Student: The target is a nuclear transport factor 2 family protein from the Sinorhizobium/Ensifer group. Its site mixes acidic side chains, greasy patches and exposed backbone. How can a nanobody satisfy all three?

Target: MVAVVEQFFAAINDRRIHDVLKAFLCGAVVNDQLTEYEGYDAIAAWLRRDLFDQHASIVAVQHTVRATGVVSMVEMTGDFAGLGLPEPLVLSWYFSIANGSIDQLVILRTAL

Starting nanobody: EVQLVESGGGLVQAGGSLRLSCVASGITSDLDYMAWYRQPPGNERDWVATIGPRGPHYADSVKGRFTVSRDNAKNTLYLQMNSLEPEDTATYYCWDQLEGIWGQGTLVTVSS

Folding the sequences together gives this model.
Amino acid sequence: MVAVVEQFFAAINDRRIHDVLKAFLCGAVVNDQLTEYEGYDAIAAWLRRDLFDQHASIVAVQHTVRATGVVSMVEMTGDFAGLGLPEPLVLSWYFSIANGSIDQLVILRTAL
Amino acid sequence: EVQLVESGGGLVQAGGSLRLSCVASGITSDLDYMAWYRQPPGNERDWVATIGPRGPHYADSVKGRFTVSRDNAKNTLYLQMNSLEPEDTATYYCWDQLEGIWGQGTLVTVSS
């Protein structure tokens, strides 16, 4: 499961959008700080708007393996200063993984 | 319980320097991902600088003029502010990103 997550982060950092989308199951859901994106079209729009257009760079600093997924502590850098966010932004990415594919991703800040 | 106390604010002439301190109590880590924010009069809080394990990060508006540092033995985060401008006038806050805790702030006034 950790290899799936590390390949996913590498694809994001390389802007390889098709490889990122292929990591998801059909009908997968991303919940980014209580905004929900379901299916490939919504997830692709989220990737472009919130990550690629912001020049986001992701470093996973810790992975915790669970029975059906991984929790990754992540440093993000990018063009976030205009949004009042710190750099680096520290987030927890909660992956639900079935048969090597992501069926749900929840992204939360550590605290408000 | 973590508490953050800022000090070192005051009135300074444009072109001058100040050093702010943030003393953290109740912290058991190395002050990683702690940040400085500032709130100009009548405006929202803006991110200024973060110190992390891979080094400091700065907002463009302060880069080259401000330096963030830490003394882990004293649980203290510092902000060295040089070449101060009237636009730097604000209440400066220390923030612990991992605990979600703000300090009470210290006022910096830069006169022309």

Tutor: It must cover the greasy parts while giving buried polar groups a partner. Every structure and outcome here is a computed prediction, with no binding measurements behind it. Numbering runs sequentially along each chain, without an antibody scheme. Each variant is compared with the best design so far, the reference.

Student: How does Q97K, in the nanobody's CDR3, change binding?

Tutor: It erodes predicted binding. Q97 hydrogen-bonds to the backbone of target P88 and V90 and rests against L89 and V90. The variant has no reliable pose, perhaps because lysine cannot both donate and accept hydrogen bonds as an amide does.

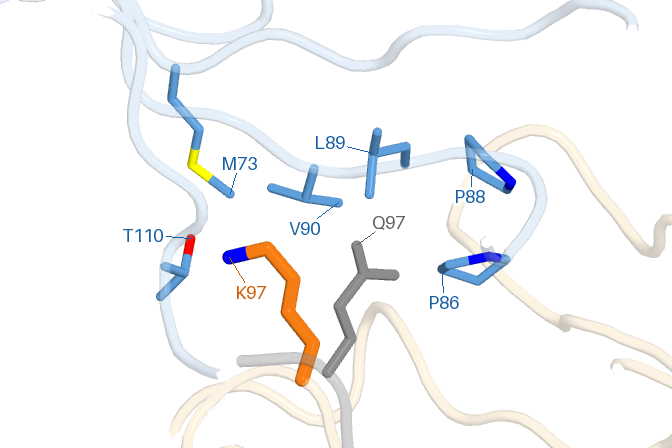
Q97K overlaid on the reference pose near target P88, L89 and V90, with the old side chain gray, the new one orange and target residues blue. Here and below, any dashes link polar atoms that lie close in one sampled model; the discussion ignores those that don't recur across predictions.

Student: Do T50V and R54K in CDR2, with G100M in CDR3, make a better or worse binder?

Tutor: A much worse one, the model predicts. T50 hydrogen-bonds to target E87's backbone, R54 forms a salt bridge with target E75, and G100 only grazes target A111. Valine lacks threonine's hydroxyl, but with three swaps and no dependable pose, blame cannot be assigned.

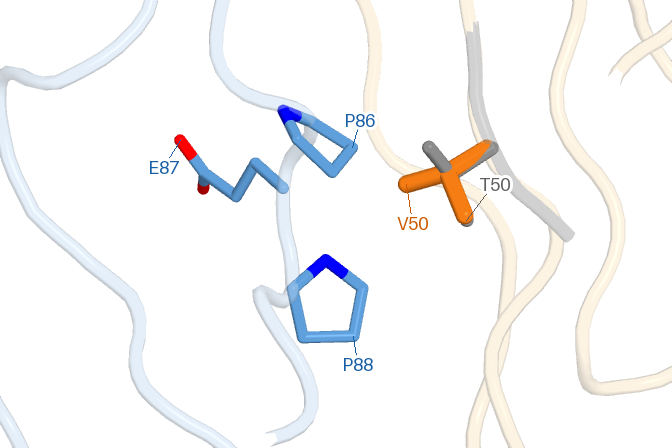
T50V overlaid on the reference pose beside target P86, E87 and P88.

Student: What does R54W do to the strength of the complex?

Tutor: It is predicted to weaken it, leaving the pose uncertain. R54 lies against target V59 as well as pairing with E75. Tryptophan offers greasy surface but no charge, so the salt bridge probably matters.

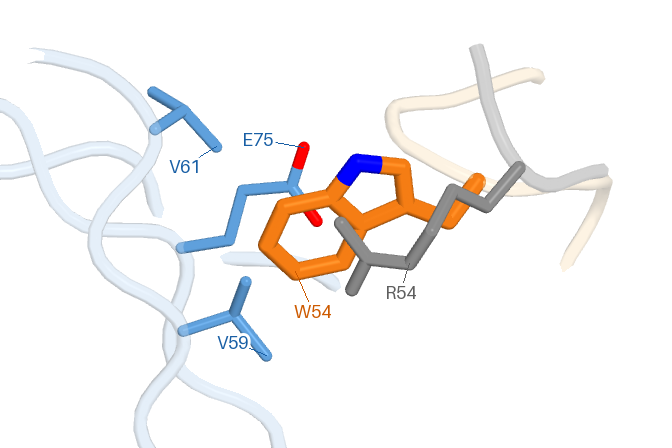
R54W overlaid on the reference pose near target V59, V61 and E75.

Student: How does binding respond to T50F with the CDR3 swaps W95I and E99D?

Tutor: Predicted binding erodes sharply, and no convincing pose emerges. Phenylalanine lacks T50's hydroxyl, isoleucine shrinks the side chain covering target P86, and aspartate shortens one that brushes target A111. Any could contribute.

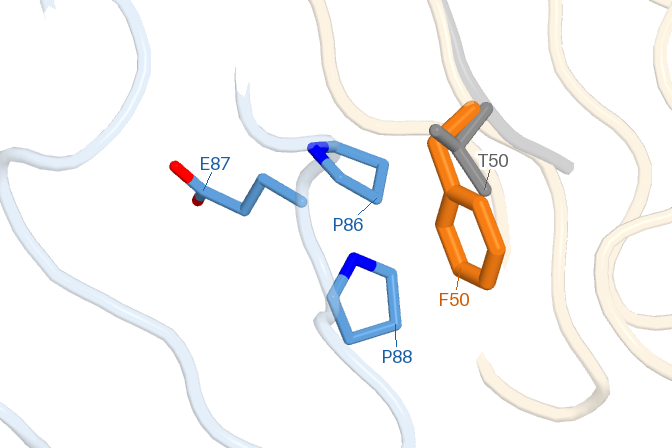
T50F overlaid on the reference pose beside target P86, E87 and P88.

Student: Is the binder better or worse with P53R, in CDR2?

Tutor: Better, by prediction, so this becomes the reference. Proline skims target E75, while arginine lightly touches V61, Q62, M73 and E75. Neighboring R54 now also packs against E75. Extra positive charge may suit this acidic spot, though R53 makes no salt bridge.

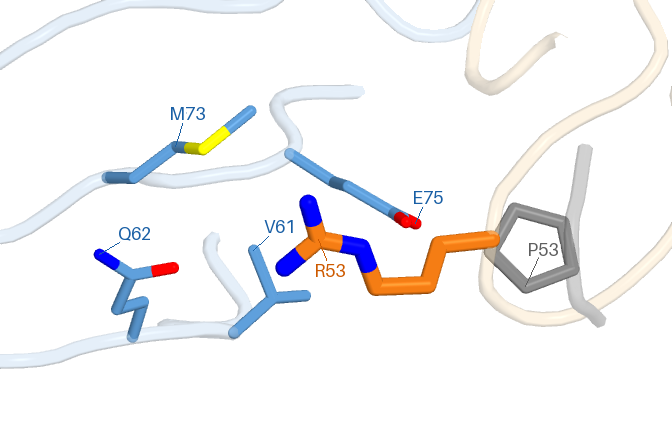
P53R near target V61, Q62, M73 and E75.

Student: What does L98W, in CDR3, do to the complex?

Tutor: It greatly weakens the modelled complex. L98 sits against target T110, and tryptophan yields no trustworthy pose. Its double ring may be too bulky there.

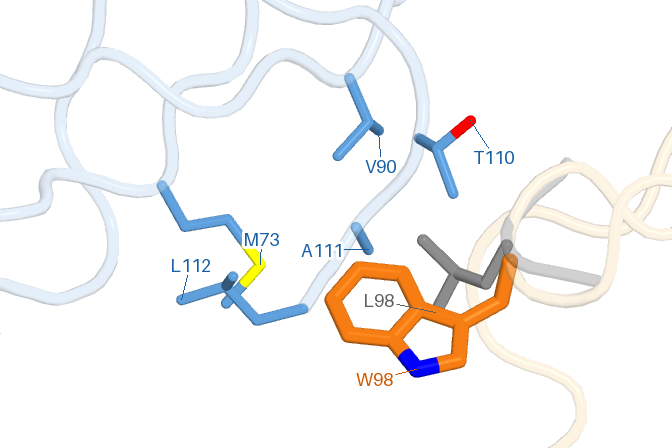
L98W near target M73, V90, T110 and L112.

Student: And how does L98Y change binding?

Tutor: It severely erodes predicted binding. Again a contact with target T110 gives way to an unresolved pose, suggesting that leucine's branched shape fits better than a broad ring.

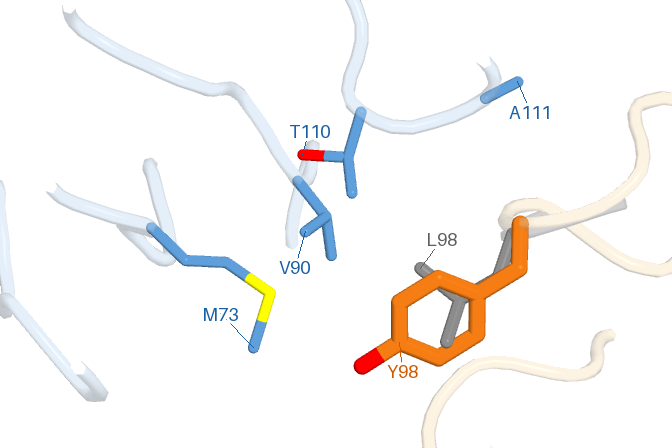
L98Y near target M73, V90 and T110.

Student: Does E99R, next door, make a better or worse binder?

Tutor: A far better one in the prediction, and the new reference. E99 hardly reaches target A111, whereas R99 packs against target L112. Nanobody L98 also gains packing and a backbone-to-backbone hydrogen bond with L112. Arginine's long side chain may help settle the end of the target chain against CDR3.

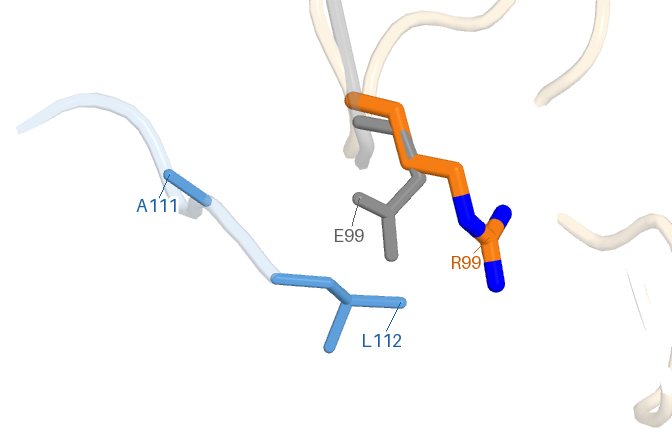
E99R beside target A111 and L112.

Student: What does T50P do to the strength of the complex?

Tutor: It is expected to weaken it greatly, with no clear pose remaining. T50 bonds to target E87's backbone and touches P88. Proline lacks the hydroxyl and may also distort the nanobody's strand.

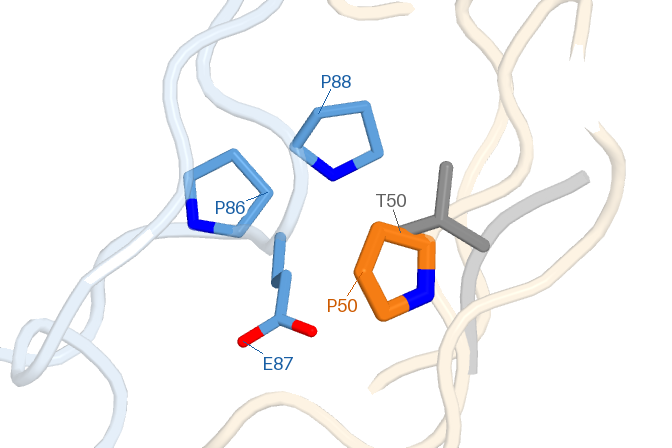
T50P overlaid on the reference pose beside target P86, E87 and P88.

Student: How do T50S, R53H and L98N together change binding?

Tutor: They erode predicted binding heavily. In the reference, R53 leans on target M73, and L98 on V90, T110 and L112. Serine keeps T50's hydroxyl but drops its methyl, histidine shortens position 53, and asparagine puts a polar group into a largely greasy patch. The pose is unreliable, and these effects cannot be separated.

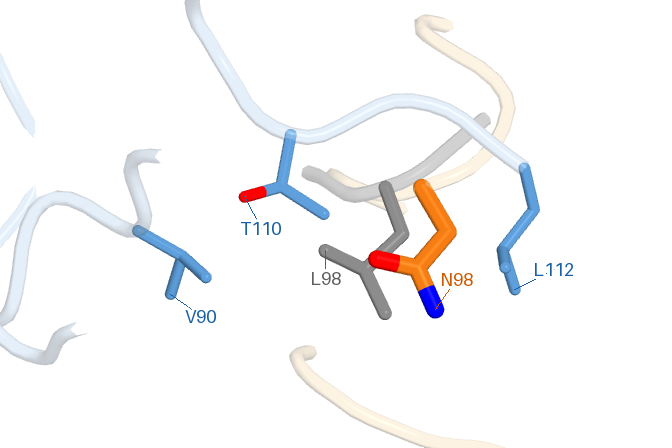
L98N overlaid on the reference pose near target V90, T110 and L112.

Student: Do D32L in CDR1, with G52A and R53P in CDR2, give a better or worse binder?

Tutor: A better one, as computed, and all three carry forward. A52 packs against target P88, where glycine had no lasting contact. The restored P53 gives up M73 and just skims E75, while position 32 has no stable target contact before or after. Alanine's methyl is a plausible contributor, but no variant isolates it.

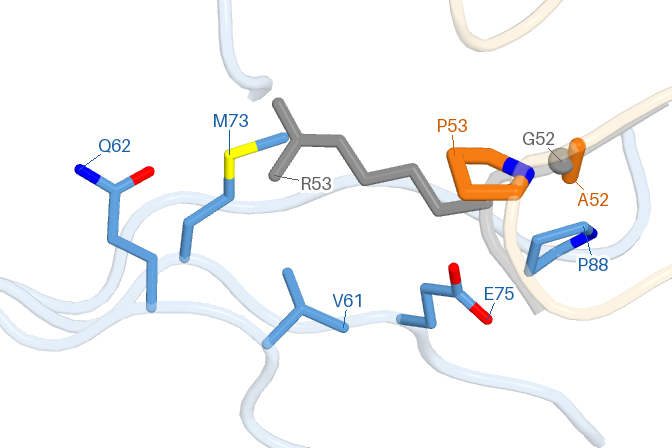
R53P and G52A near target M73, E75 and P88.

Student: What does Y33W, in CDR1, do to the complex?

Tutor: It weakens the predicted complex substantially. Y33 hydrogen-bonds to target E75 while lying against E75, P88 and V90. Tryptophan finds no secure pose, probably because its larger ring cannot reproduce that arrangement.

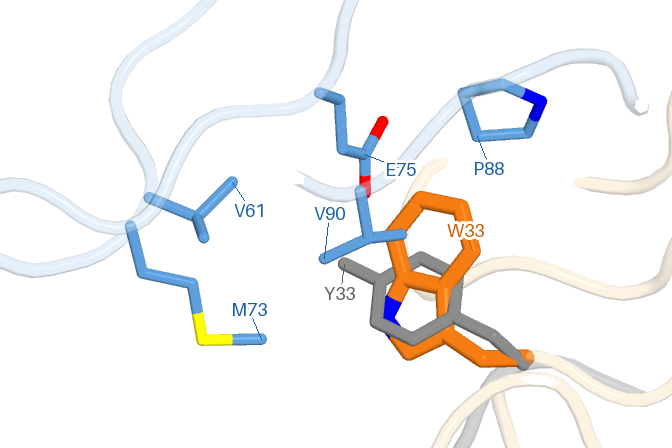
Y33W overlaid on the reference pose near target E75, P88 and V90.

Student: How does L98F change binding?

Tutor: It erodes predicted binding. F98 keeps leucine's contacts with target V90, T110 and L112, including the backbone hydrogen bond, and adds M73. The contacts alone don't explain the loss, although it fits the poor showing of other rings here.

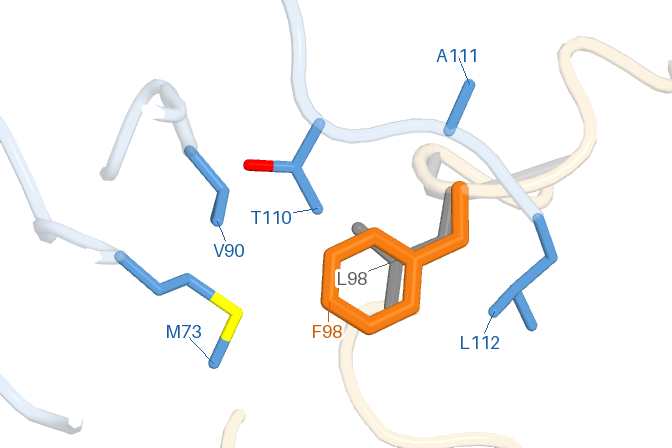
L98F near target M73, V90, T110 and L112.

Student: Is the binder better or worse with H57Y, in CDR2?

Tutor: Much worse, according to the model, and its placement is uncertain. H57 hydrogen-bonds to target E87 and packs against E87 and P88. Tyrosine's longer reach may put its hydrogen-bonding group out of position.

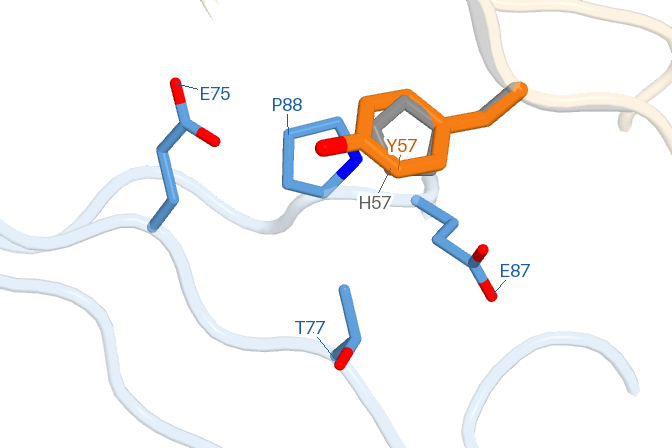
H57Y overlaid on the reference pose near target E87 and P88.

Student: What does Y33N do to the strength of the complex?

Tutor: It markedly weakens the modelled complex, leaving no credible pose. Asparagine can hydrogen-bond, but is probably too short to reach target E75 while covering P88 and V90 as tyrosine does.

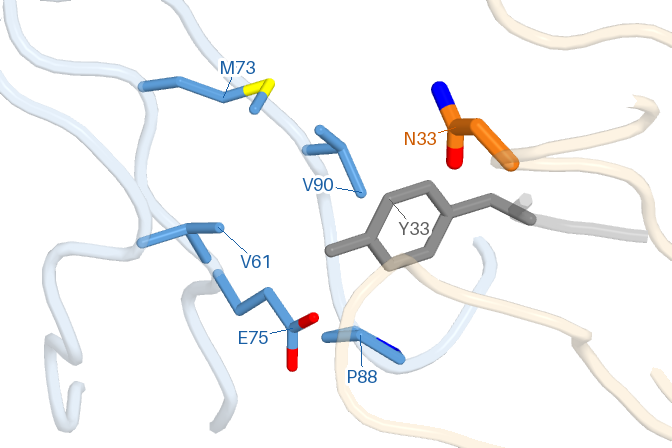
Y33N near target E75, P88 and V90.

Student: How do Y33H, T50V and R54K together change binding?

Tutor: Predicted binding falls steeply, without a settled pose. Y33 and R54, both partners of target E75, are altered, and the hydroxyl facing target E87's backbone is gone. No single swap can be blamed.

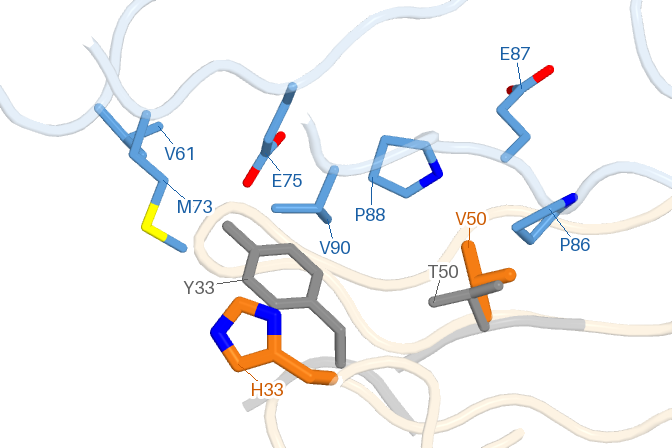
Y33H and T50V overlaid on the reference pose near target E75, E87, P88 and V90.

Student: Which design is best overall?

Tutor: The one differing from the start by D32L, G52A and E99R. It is predicted to bind far better than the start, with a confidently modelled interface.

Final nanobody: EVQLVESGGGLVQAGGSLRLSCVASGITSDLLYMAWYRQPPGNERDWVATIAPRGPHYADSVKGRFTVSRDNAKNTLYLQMNSLEPEDTATYYCWDQLRGIWGQGTLVTVSS

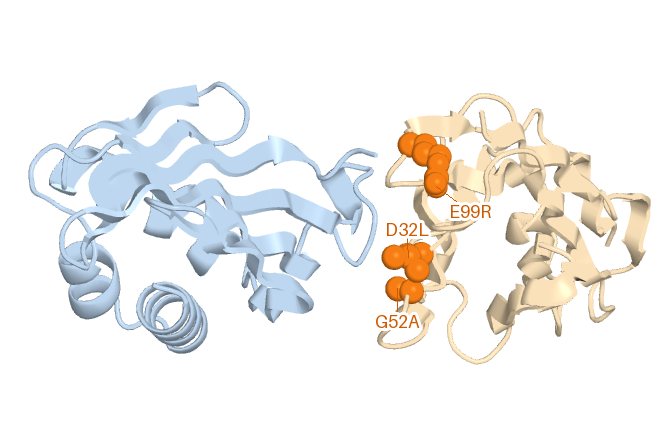
The final complex, with the target pale blue, the nanobody pale orange and side chains that differ from the start as orange spheres.

Student: So what does this target want from a binder?

Tutor: The predictions favor precisely placed polar partners: nanobody Y33 and R54 for target E75, H57 for E87's side chain, T50 for its backbone, and Q97 for the backbone of P88 and V90.

Around these, they favor close packing: leucine at 98 against target V90, T110 and L112, arginine rather than glutamate at 99 against L112, and possibly a small alanine at 52 against P88. Nanobody W47 and W95 cover target P86, and Y37 bonds to G84's backbone, though none of these three is tested alone.

They disfavor aromatic rings at 98, tryptophan or asparagine at 33, proline at 50, tryptophan at 54, tyrosine at 57 and lysine at 97. The predicted gains come from changing positions that had little or no contact, while leaving the established hydrogen bonds intact.